# Interface mutations in a minibinder against a bacterial Fur family regulator

The target is a bacterial peroxide stress response regulator of the Fur family of transcriptional regulators. Its site is a largely helical, arginine-rich surface bordered by loops and strands, which an 81-residue minibinder meets mainly through helices 1 and 3. All structures and binding outcomes here are in silico predictions, not measurements.

Target sequence: MKRKTIQRALTLRAVQTMQSHPTADEVYEAVSAEHPNISRGTVYRNLNQLSEDGEIREMEVPGGADRFDHCCHAHYHVRCLTCGRVFDVDMDYIPDLANSIKDTHGFQFSGYDLMFKGICPACLQAQAETHPGSEDGGSTP

Starting binder: SWEEFKEMHKKDQADRYDLDEIEDEELKERIEEAMDRVLERNRERYRRVKNENAERKLMLAIGDEMDEEIKELLEEWKAEQ

Here is the predicted structure of the unmutated complex.
């Protein structure tokens, strides 16, 4: 009983401290590194229950594993097309984006998902190291 | 592997129901047999898993199936005592 409450709290803390929006496997690896007796099934059930309870948010990532976000406020994300990591985008939330739809086809809209795409700073830096003096910014000397 | 997947589920149920604390060897055996039945009937589903999302969803589904059978078994055992 008390052990299971602790295991749930460890799972939540891992999601909260991993600012990378971890996958379920990444959460398990983080928790099990410090608590090797915890089962993968326990971590996955805790993630599912925490999502259903609204303490974390499960998000679908196109072309990748689902990820978990400790922030339940409506906000936007960007996925790195090189490494697949997901980052927060700091901008005002646009609750009425559907008002820009020109032909609703009779739909009553209830929301939307939005995922920006880009290349993260770490991947850009790695690209610069393999292509010194990139073609667009080539060596001036 | 399938063998690692099975052991993972048995570890999970042992953790969930404190199965290591059960003193009655017959009850332990009945629980083990129930888990083996659930695992074996899901072997083909495991073989078809191709990604982490599918594996996670299968794990949760199998865990729910085991949970239901173990709960029924524990209630029946308690009533028999």
């Amino acid at each position: 009983m008390k052990r299971k409450t602790i295991q749930r709290a460890l799972t939540l803390r891992a999601v909260q401290t991993m600012q990378s929006h971890p996958t379920a496997d990444e959460v398990y690896e983080a928790v099990s590194a410090e608590h090797p007796n915890i089962s993968r099934g326990t971590v996955y059930r805790n993630l599912n229950q925490l999502s259903e309870d609204g303490e974390i948010r499960e998000m679908e990532v196109p072309g990748g594993a689902d990820r978990f976000d400790h922030c339940c406020h409506a906000h936007y994300h960007v996925r790195c097309l090189t490494c697949g990591r997901v980052f927060d985008v700091d901008m005002d939330y646009i609750p009425d984006l559907a008002n820009s739809i020109k032909d609703t086809h009779g739909f009553q809209f209830s929301g939307y998902d939005l995922m920006f795409k880009g290349i993260c700073p770490a991947c850009l830096q790695a690209q610069a190291e393999t292509h010194p003096g990139s073609e667009d910014g080539g060596s001036t000397p | 592997s399938w063998e690692e997947f099975k052991e993972m589920h048995k570890k999970d149920q042992a953790d969930r129901y404190d199965l290591d604390e059960i003193e009655d060897e017959e009850l332990k055996e009945r629980i083990e047999e129930a888990m083996d039945r659930v695992l074996e009937r899901n072997r083909e589903r495991y073989r078809r898993v191709k990604n982490e999302n599918a594996e996670r969803k299968l794990m949760l589904a199998i865990g729910d199936e085991m949970d239901e059978e173990i709960k029924e078994l524990l209630e029946e055992w308690k009533a028999e005592q």

Each mutant is built on the running best, initially the starting binder, and its mutations are carried forward only if it takes that place. Residues belong to the binder unless labelled as the target's.

## Asp12→Glu/Asp15→Glu/Arg16→His/Met59→Phe

In helix 1, Asp12 binds target Ser39, Thr42 and Arg45, Asp15 binds target Arg3, Lys4, Gln7 and Thr42, and Arg16 crowds target Arg45. Met59, in helix 3, rests on target Arg40 and Tyr44. Compared with the starting binder, this mutant gains predicted affinity and becomes the running best.

Glu12 keeps the salt bridge to target Arg45, which now also pairs with Asp67 and hydrogen-bonds to His16. Glu15 holds target Arg3 and Thr42, while Phe59 covers target Gly41 and Tyr44. Relieved repulsion at position 16 may contribute, though no mutation is isolated.

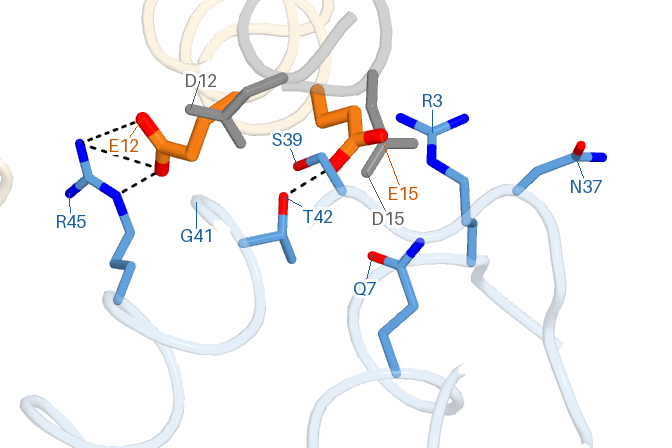
Asp12→Glu and Asp15→Glu near target Arg3, Thr42 and Arg45, with old side chains gray, new ones orange and target residues blue. Throughout, dashed lines are the polar contacts of just the one model drawn; a bond that most other predictions lack is treated as absent in the text.

## His9→Val/Glu55→Phe

His9, in helix 1, has no stable target contact, and Glu55, in helix 3, grazes target Tyr44. For this binder, the pair is predicted to hinder binding.

Phe55 packs against target Tyr44 and Val9 stays clear, but Met8 loses target Gly41 and His16 its hydrogen bond to target Arg45. These losses may outweigh the added packing.

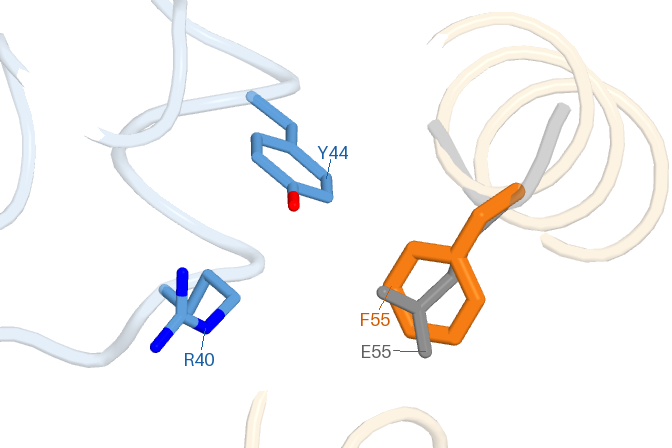
Glu55→Phe beside target Arg40 and Tyr44.

## Met8→Tyr/Asp67→Tyr

Met8, in helix 1, lies against target Arg40, Gly41 and Tyr44, while Asp67, in helix 3, pairs with target Arg45. The mutant is expected to bind far more loosely than the running best.

No reliable complex emerges. Tyrosine may fit poorly at position 8, and it removes the charge at 67.

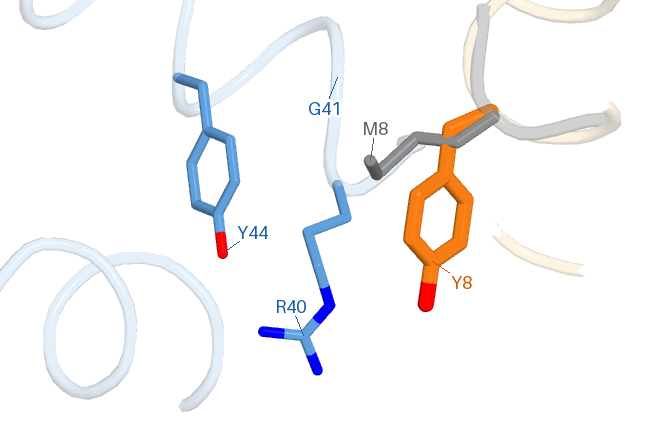
Met8→Tyr beside target Arg40, Gly41 and Tyr44.

## Glu15→Arg/Lys57→Arg

Glu15 hydrogen-bonds to target Arg3 and Thr42, and Lys57, in helix 3, brushes target Glu58 and Asp66. With both arginines in place, predicted binding falls sharply.

The binder's placement is uncertain. Arg15 would bring positive charge near target Arg3 and Lys4, a likelier problem than the conservative change at 57.

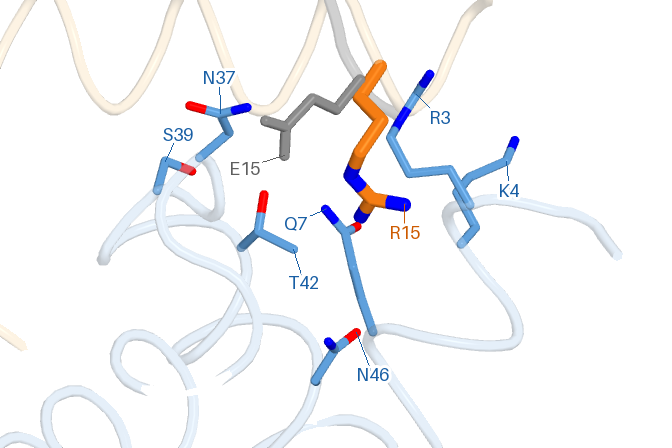
Glu15→Arg, overlaid on the earlier pose, near target Arg3, Lys4 and Thr42.

## Met8→Val/Gln13→Ala/His16→Tyr

Met8 packs against target Arg40, Gly41 and Tyr44. Gln13 skims target Arg45, and His16 hydrogen-bonds to that arginine and target Lys4. In the computational screen, these mutations greatly weaken binding.

No convincing arrangement is found. Short, branched valine may be unable to reach the surface that methionine covers.

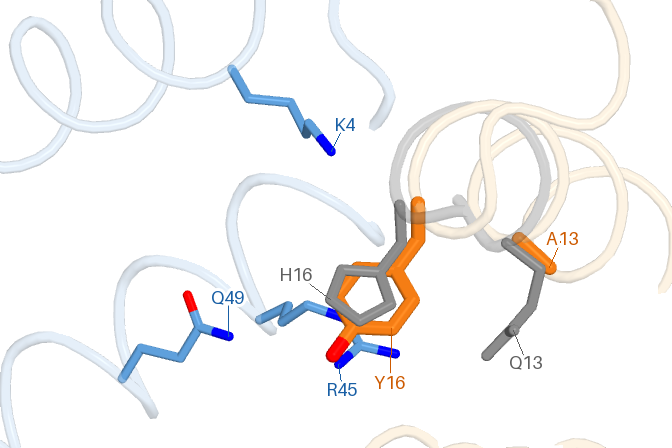
Gln13→Ala and His16→Tyr, overlaid on the earlier pose, near target Lys4 and Arg45.

## Gln13→Ala/His16→Tyr

The same two residues facing target Arg45 change, this time with Met8 retained. Relative to the running best, the mutant shows higher predicted affinity and replaces it.

Tyr16 keeps the backbone hydrogen bond to target Lys4 and packs against target Lys4 and Arg45, plausibly laying its ring along their long side chains. Ala13 makes no lasting contact, and the loop residue Asp18 loses its salt bridge to target Lys4. The comparison pins the previous mutant's loss on Met8→Val.

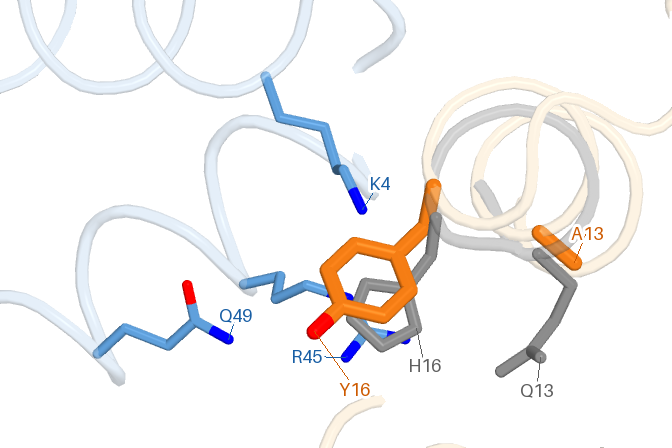
Gln13→Ala and His16→Tyr near target Lys4, Arg45 and Gln49.

## Lys11→Thr/Glu15→Gln/Tyr16→Gln/Arg56→Phe

In the running best, Lys11 rests on target Ser39, Glu15 hydrogen-bonds to target Ser39 and Thr42, and Tyr16 contacts target Lys4 and Arg45. Arg56, in helix 3, pairs with target Glu58 and Asp66 and packs against target Tyr44 and Phe68. This set is predicted to hinder binding severely.

The complex is poorly defined, perhaps because both helices lose complementary charges.

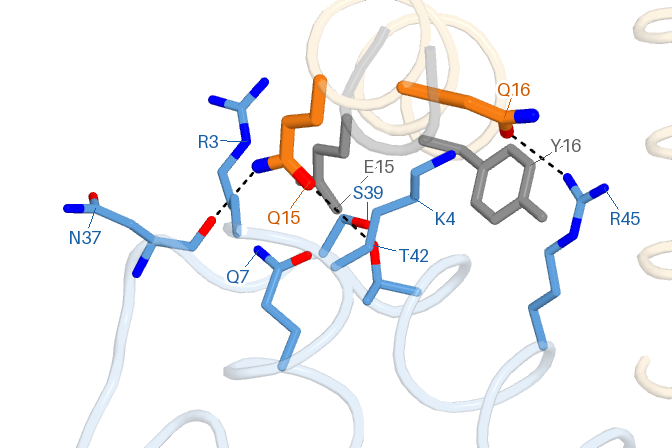
Glu15→Gln and Tyr16→Gln near target Lys4, Ser39, Thr42 and Arg45.

## Glu15→Tyr/Asn53→Gln/Arg56→His

Glu15 binds target Ser39 and Thr42, Asn53 binds the target's Ala65–Asp66 loop, and Arg56 bridges target Glu58 and Asp66. Binding is likely much looser in the modelled mutant.

No dependable pose results. Histidine, shorter and mostly uncharged, is probably a poor substitute for arginine between these acids, though the other mutations may share responsibility.

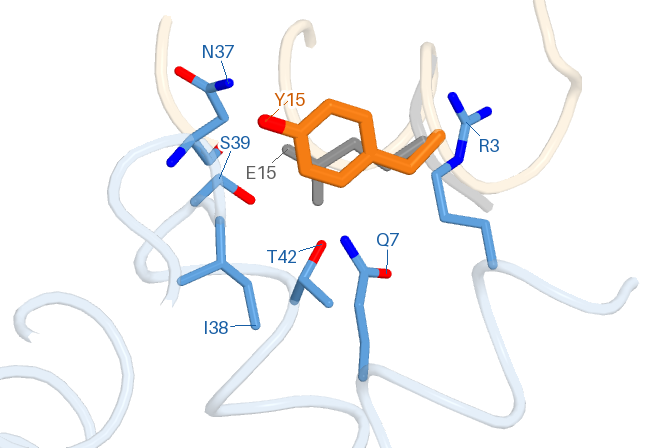
Glu15→Tyr, overlaid on the earlier pose, near target Arg3, Ser39 and Thr42.

## Met8→Phe/Lys11→Glu/Glu52→Asn/Lys57→Gln

Met8 and Lys11 cover target Ser39–Gly41. In helix 3, Glu52 sits against the like-charged target Asp25, and Lys57 now pairs with target Glu58 and Asp66. With these substitutions, computed binding drops steeply.

The binder finds no clear position. A rigid ring at 8 and the lost charge at 57 could outweigh any relief at 52.

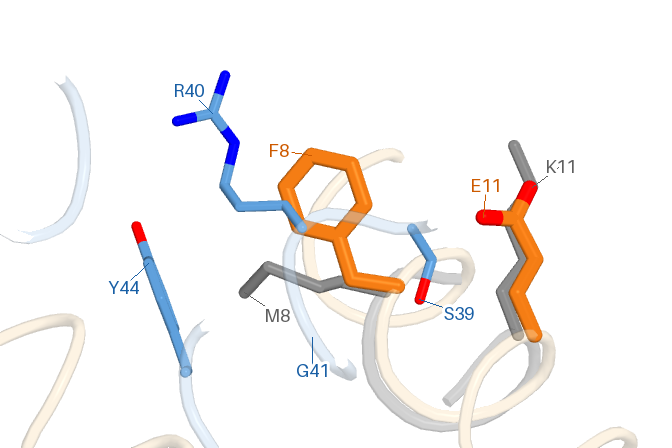
Met8→Phe and Lys11→Glu near target Ser39, Arg40 and Tyr44.

## Met8→Gln/Asp18→Met/Glu52→Asp/Arg56→Glu

Met8 packs around target Gly41, Asp18 pairs with target Arg3, Glu52 abuts target Asp25, and Arg56 engages target Glu58 and Asp66. The screen predicts much weaker binding.

Contacts cannot be assigned reliably. Glu56 would face acidic residues, probably turning attraction into repulsion.

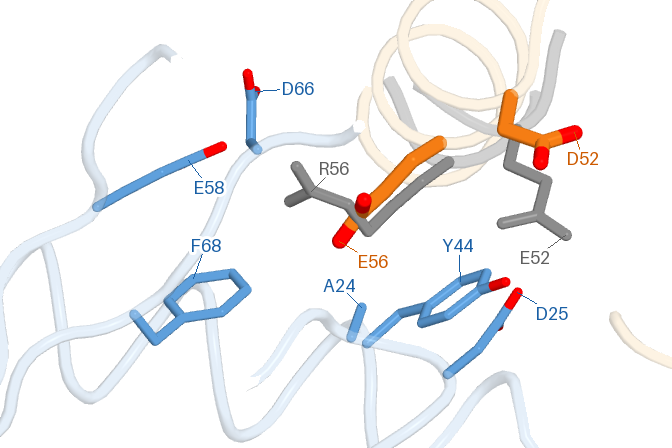
Glu52→Asp and Arg56→Glu, overlaid on the earlier pose, near target Asp25, Glu58 and Asp66.

## Glu15→Lys/Glu52→Gln/Phe59→Asp/Leu60→Trp

Glu15 binds target Ser39 and Thr42, and Glu52 touches target Asp25. Phe59 and Leu60 both pack against target Tyr44, also reaching target Gly41 and Asn48, respectively. Against the running best, the mutant shows a large loss of predicted affinity.

Its pose is unresolved. Asp59 would put charge into a nonpolar contact, and Trp60 may be too bulky.

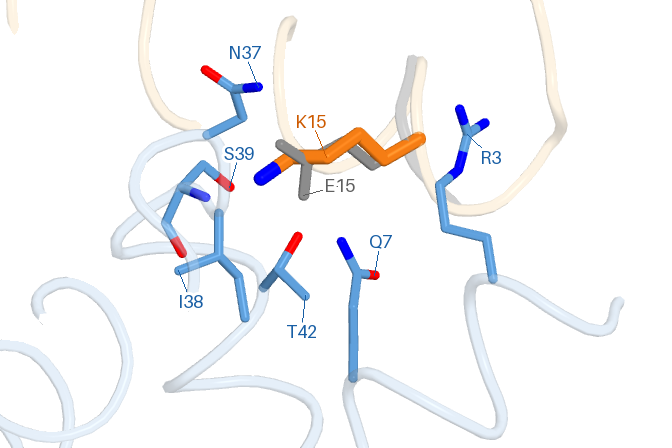
Glu15→Lys, overlaid on the earlier pose, near target Arg3, Ser39 and Thr42.

## Met8→Leu/Glu12→Lys/Tyr16→Ile/Asp67→Ser

Met8 lies over target Gly41, while Glu12, Tyr16 and Asp67 surround target Arg45. For this binder, the combination is expected to impair binding greatly.

No trustworthy complex forms. Target Arg45 would lose its acidic partners and face a lysine, a plausible cause.

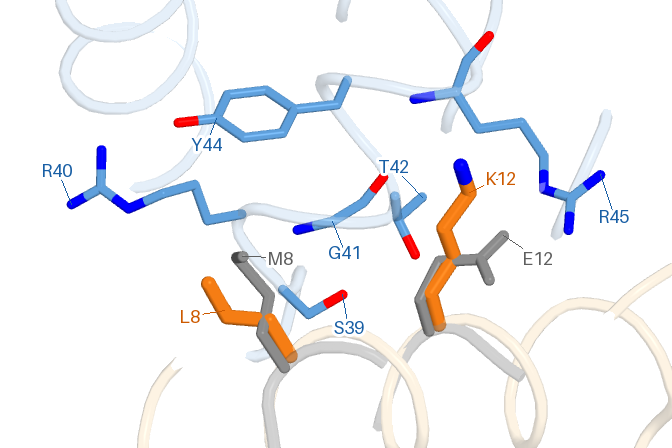
Met8→Leu and Glu12→Lys, overlaid on the earlier pose, near target Gly41 and Arg45.

## Met8→Phe/Glu12→Ala/Glu15→Lys

Along helix 1, Met8, Glu12 and Glu15 together cover target Ser39–Thr42, Tyr44 and Arg45. The mutant is predicted to be a far looser binder.

Its orientation is uncertain, possibly because helix 1 loses negative charge opposite a basic surface.

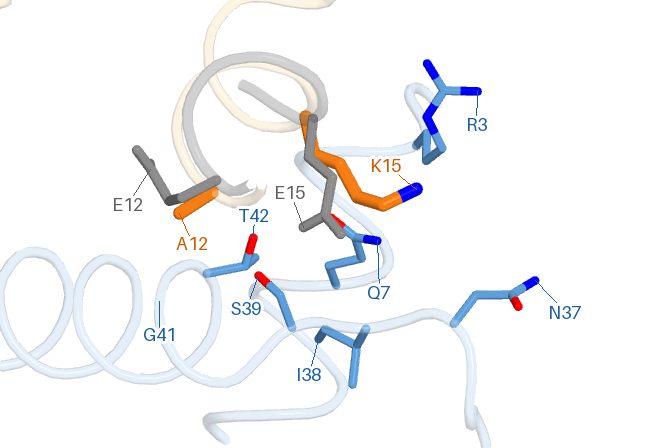
Glu12→Ala and Glu15→Lys near target Arg3, Ser39 and Thr42.

## Glu15→Asp/Asp20→Tyr/Phe59→Tyr

Glu15 hydrogen-bonds to target Ser39 and Thr42, the loop residue Asp20 grazes target Arg3, and Phe59 covers target Gly41 and Tyr44. With these changes, modelled binding falls markedly.

Asp15 only skims target Arg3 and Thr42, suggesting that reach matters alongside charge in this background. Tyr20 makes no stable contact and Tyr59 packs as before, but Met8 loses target Tyr44 and Arg56 loses target Phe68.

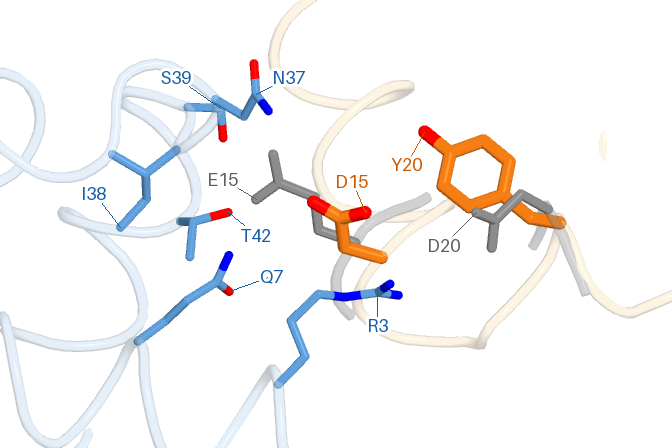
Glu15→Asp and Asp20→Tyr near target Arg3, Ser39 and Thr42.

## Met8→Glu/Tyr16→Trp/Asp67→Ser

Met8 packs against target Arg40, Gly41 and Tyr44, while Tyr16 and Asp67 flank target Arg45. In the screen, these mutations are predicted to weaken binding substantially.

Glu8 packs against target Arg40 and hydrogen-bonds to its backbone, but abandons target Gly41 and Tyr44. Trp16 and Ser67 both leave target Arg45. A new salt bridge from Asp64 to that arginine apparently cannot compensate.

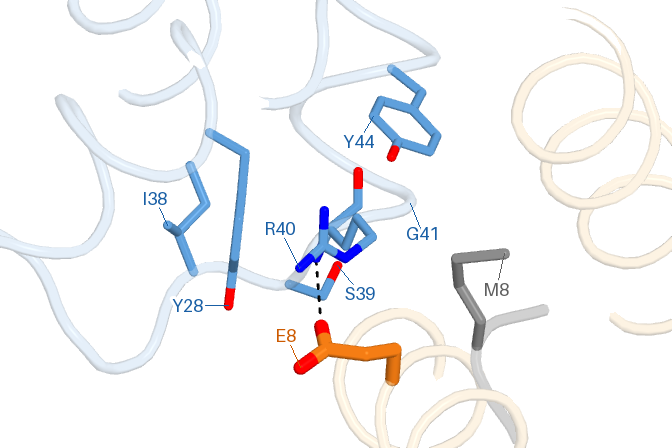
Met8→Glu beside target Arg40, Gly41 and Tyr44.

## Lys11→Val/Glu52→Arg/Glu55→Phe

Lys11 rests on target Ser39, Glu52 sits against target Asp25, and Glu55 now has no stable contact. In comparison to the running best, the mutant gains predicted affinity and takes its place.

Arg52 forms a salt bridge with target Asp25 and hydrogen-bonds to target Tyr44, despite lying near target Arg40. Phe55 packs against target Tyr44, and Val11 only brushes target Ser39. The charge reversal is an appealing explanation but is not isolated, and Phe55 earlier accompanied a predicted loss.

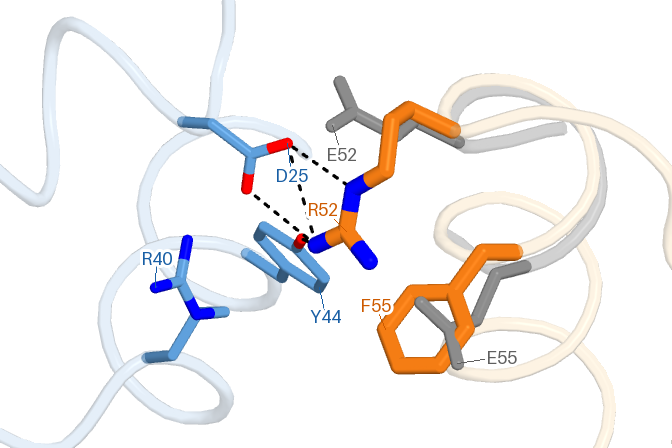
Glu52→Arg and Glu55→Phe near target Asp25, Arg40 and Tyr44.

## Glu12→Trp/Phe55→His/Leu60→Met/Asp67→Leu

Glu12 and Asp67 pair with target Arg45, while Phe55 and Leu60 pack against target Tyr44. These mutations are predicted to hinder binding strongly.

Trp12 covers target Gly41, Thr42 and Arg45, but neither it nor Leu67 can form a salt bridge, although Asp64 supplies one. His55 leaves target Tyr44, as does Met60, which shifts toward target Arg45. Lost charge pairing and aromatic packing probably both count.

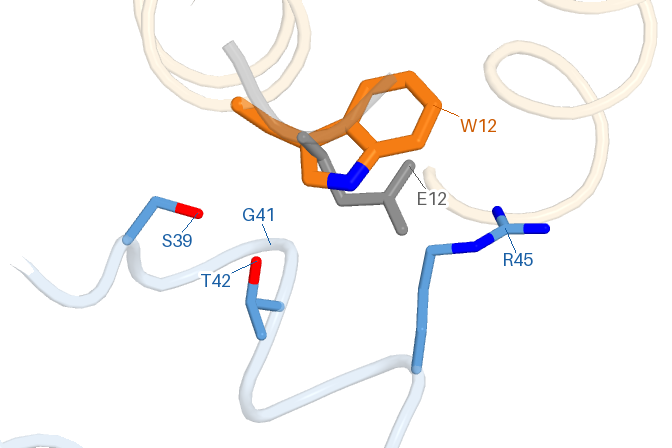
Glu12→Trp near target Gly41, Thr42 and Arg45.

## Met8→Ile/Val11→Lys/Glu12→Asp

Met8 covers target Arg40, Gly41 and Tyr44, Val11 grazes target Ser39, and Glu12 pairs with target Arg45. The mutant is expected to bind much less tightly than the running best.

Asp12 keeps the salt bridge and adds hydrogen bonds to target Ser39 and Thr42, while Lys11 makes no lasting contact. Ile8 only skims target Arg40, and Arg52, Arg56 and Lys57 lose contacts. Poor packing at 8 may unsettle the wider interface.

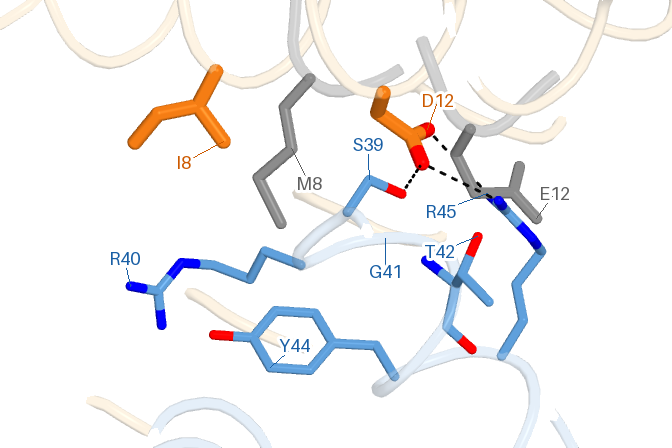
Met8→Ile and Glu12→Asp near target Arg40, Gly41 and Arg45.

## What the target wants from a binder

The best design overall carries Lys11→Val/Asp12→Glu/Gln13→Ala/Asp15→Glu/Arg16→Tyr/Glu52→Arg/Glu55→Phe/Met59→Phe. It has a confidently modelled interface and is predicted to bind far better than the starting binder.

Final binder: SWEEFKEMHKVEAAEYYDLDEIEDEELKERIEEAMDRVLERNRERYRRVKNRNAFRKLFLAIGDEMDEEIKELLEEWKAEQ

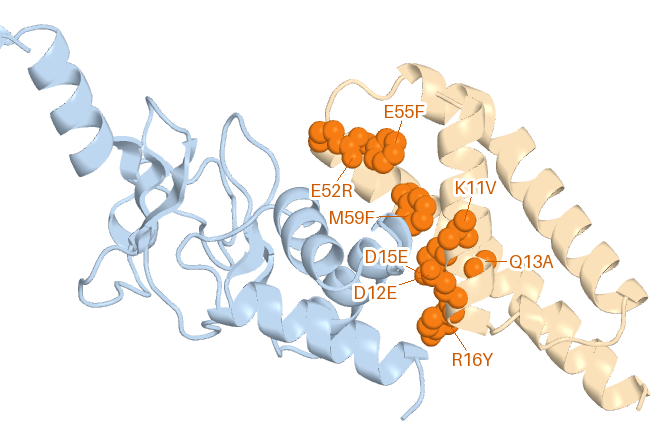
The final complex, with the target pale blue, the binder pale orange and side chains that differ from the start as orange spheres.

The predictions favor a binder that matches the site's charges and packs around target Gly41 and Tyr44. On the basic side, they favor Glu12 and Asp67 against target Arg45, Asp18 against target Arg3, Glu15 reaching target Ser39 and Thr42, and Tyr16 along target Lys4 and Arg45. On the acidic side, they favor Arg52 opposite target Asp25, and Arg56 and Lys57 opposite target Glu58 and Asp66, with Asn53 bonding to the loop. Between these, flexible Met8 joins nonpolar Phe55, Phe59 and Leu60 around target Tyr44.

The changes to avoid are replacing Met8 or Glu15, stripping acids from around target Arg45, and removing the positive charge at 56. Every mutant doing so is predicted to bind far worse than its running best. Only Met8→Val is isolated, however, so the other preferences remain inferences from combined mutations.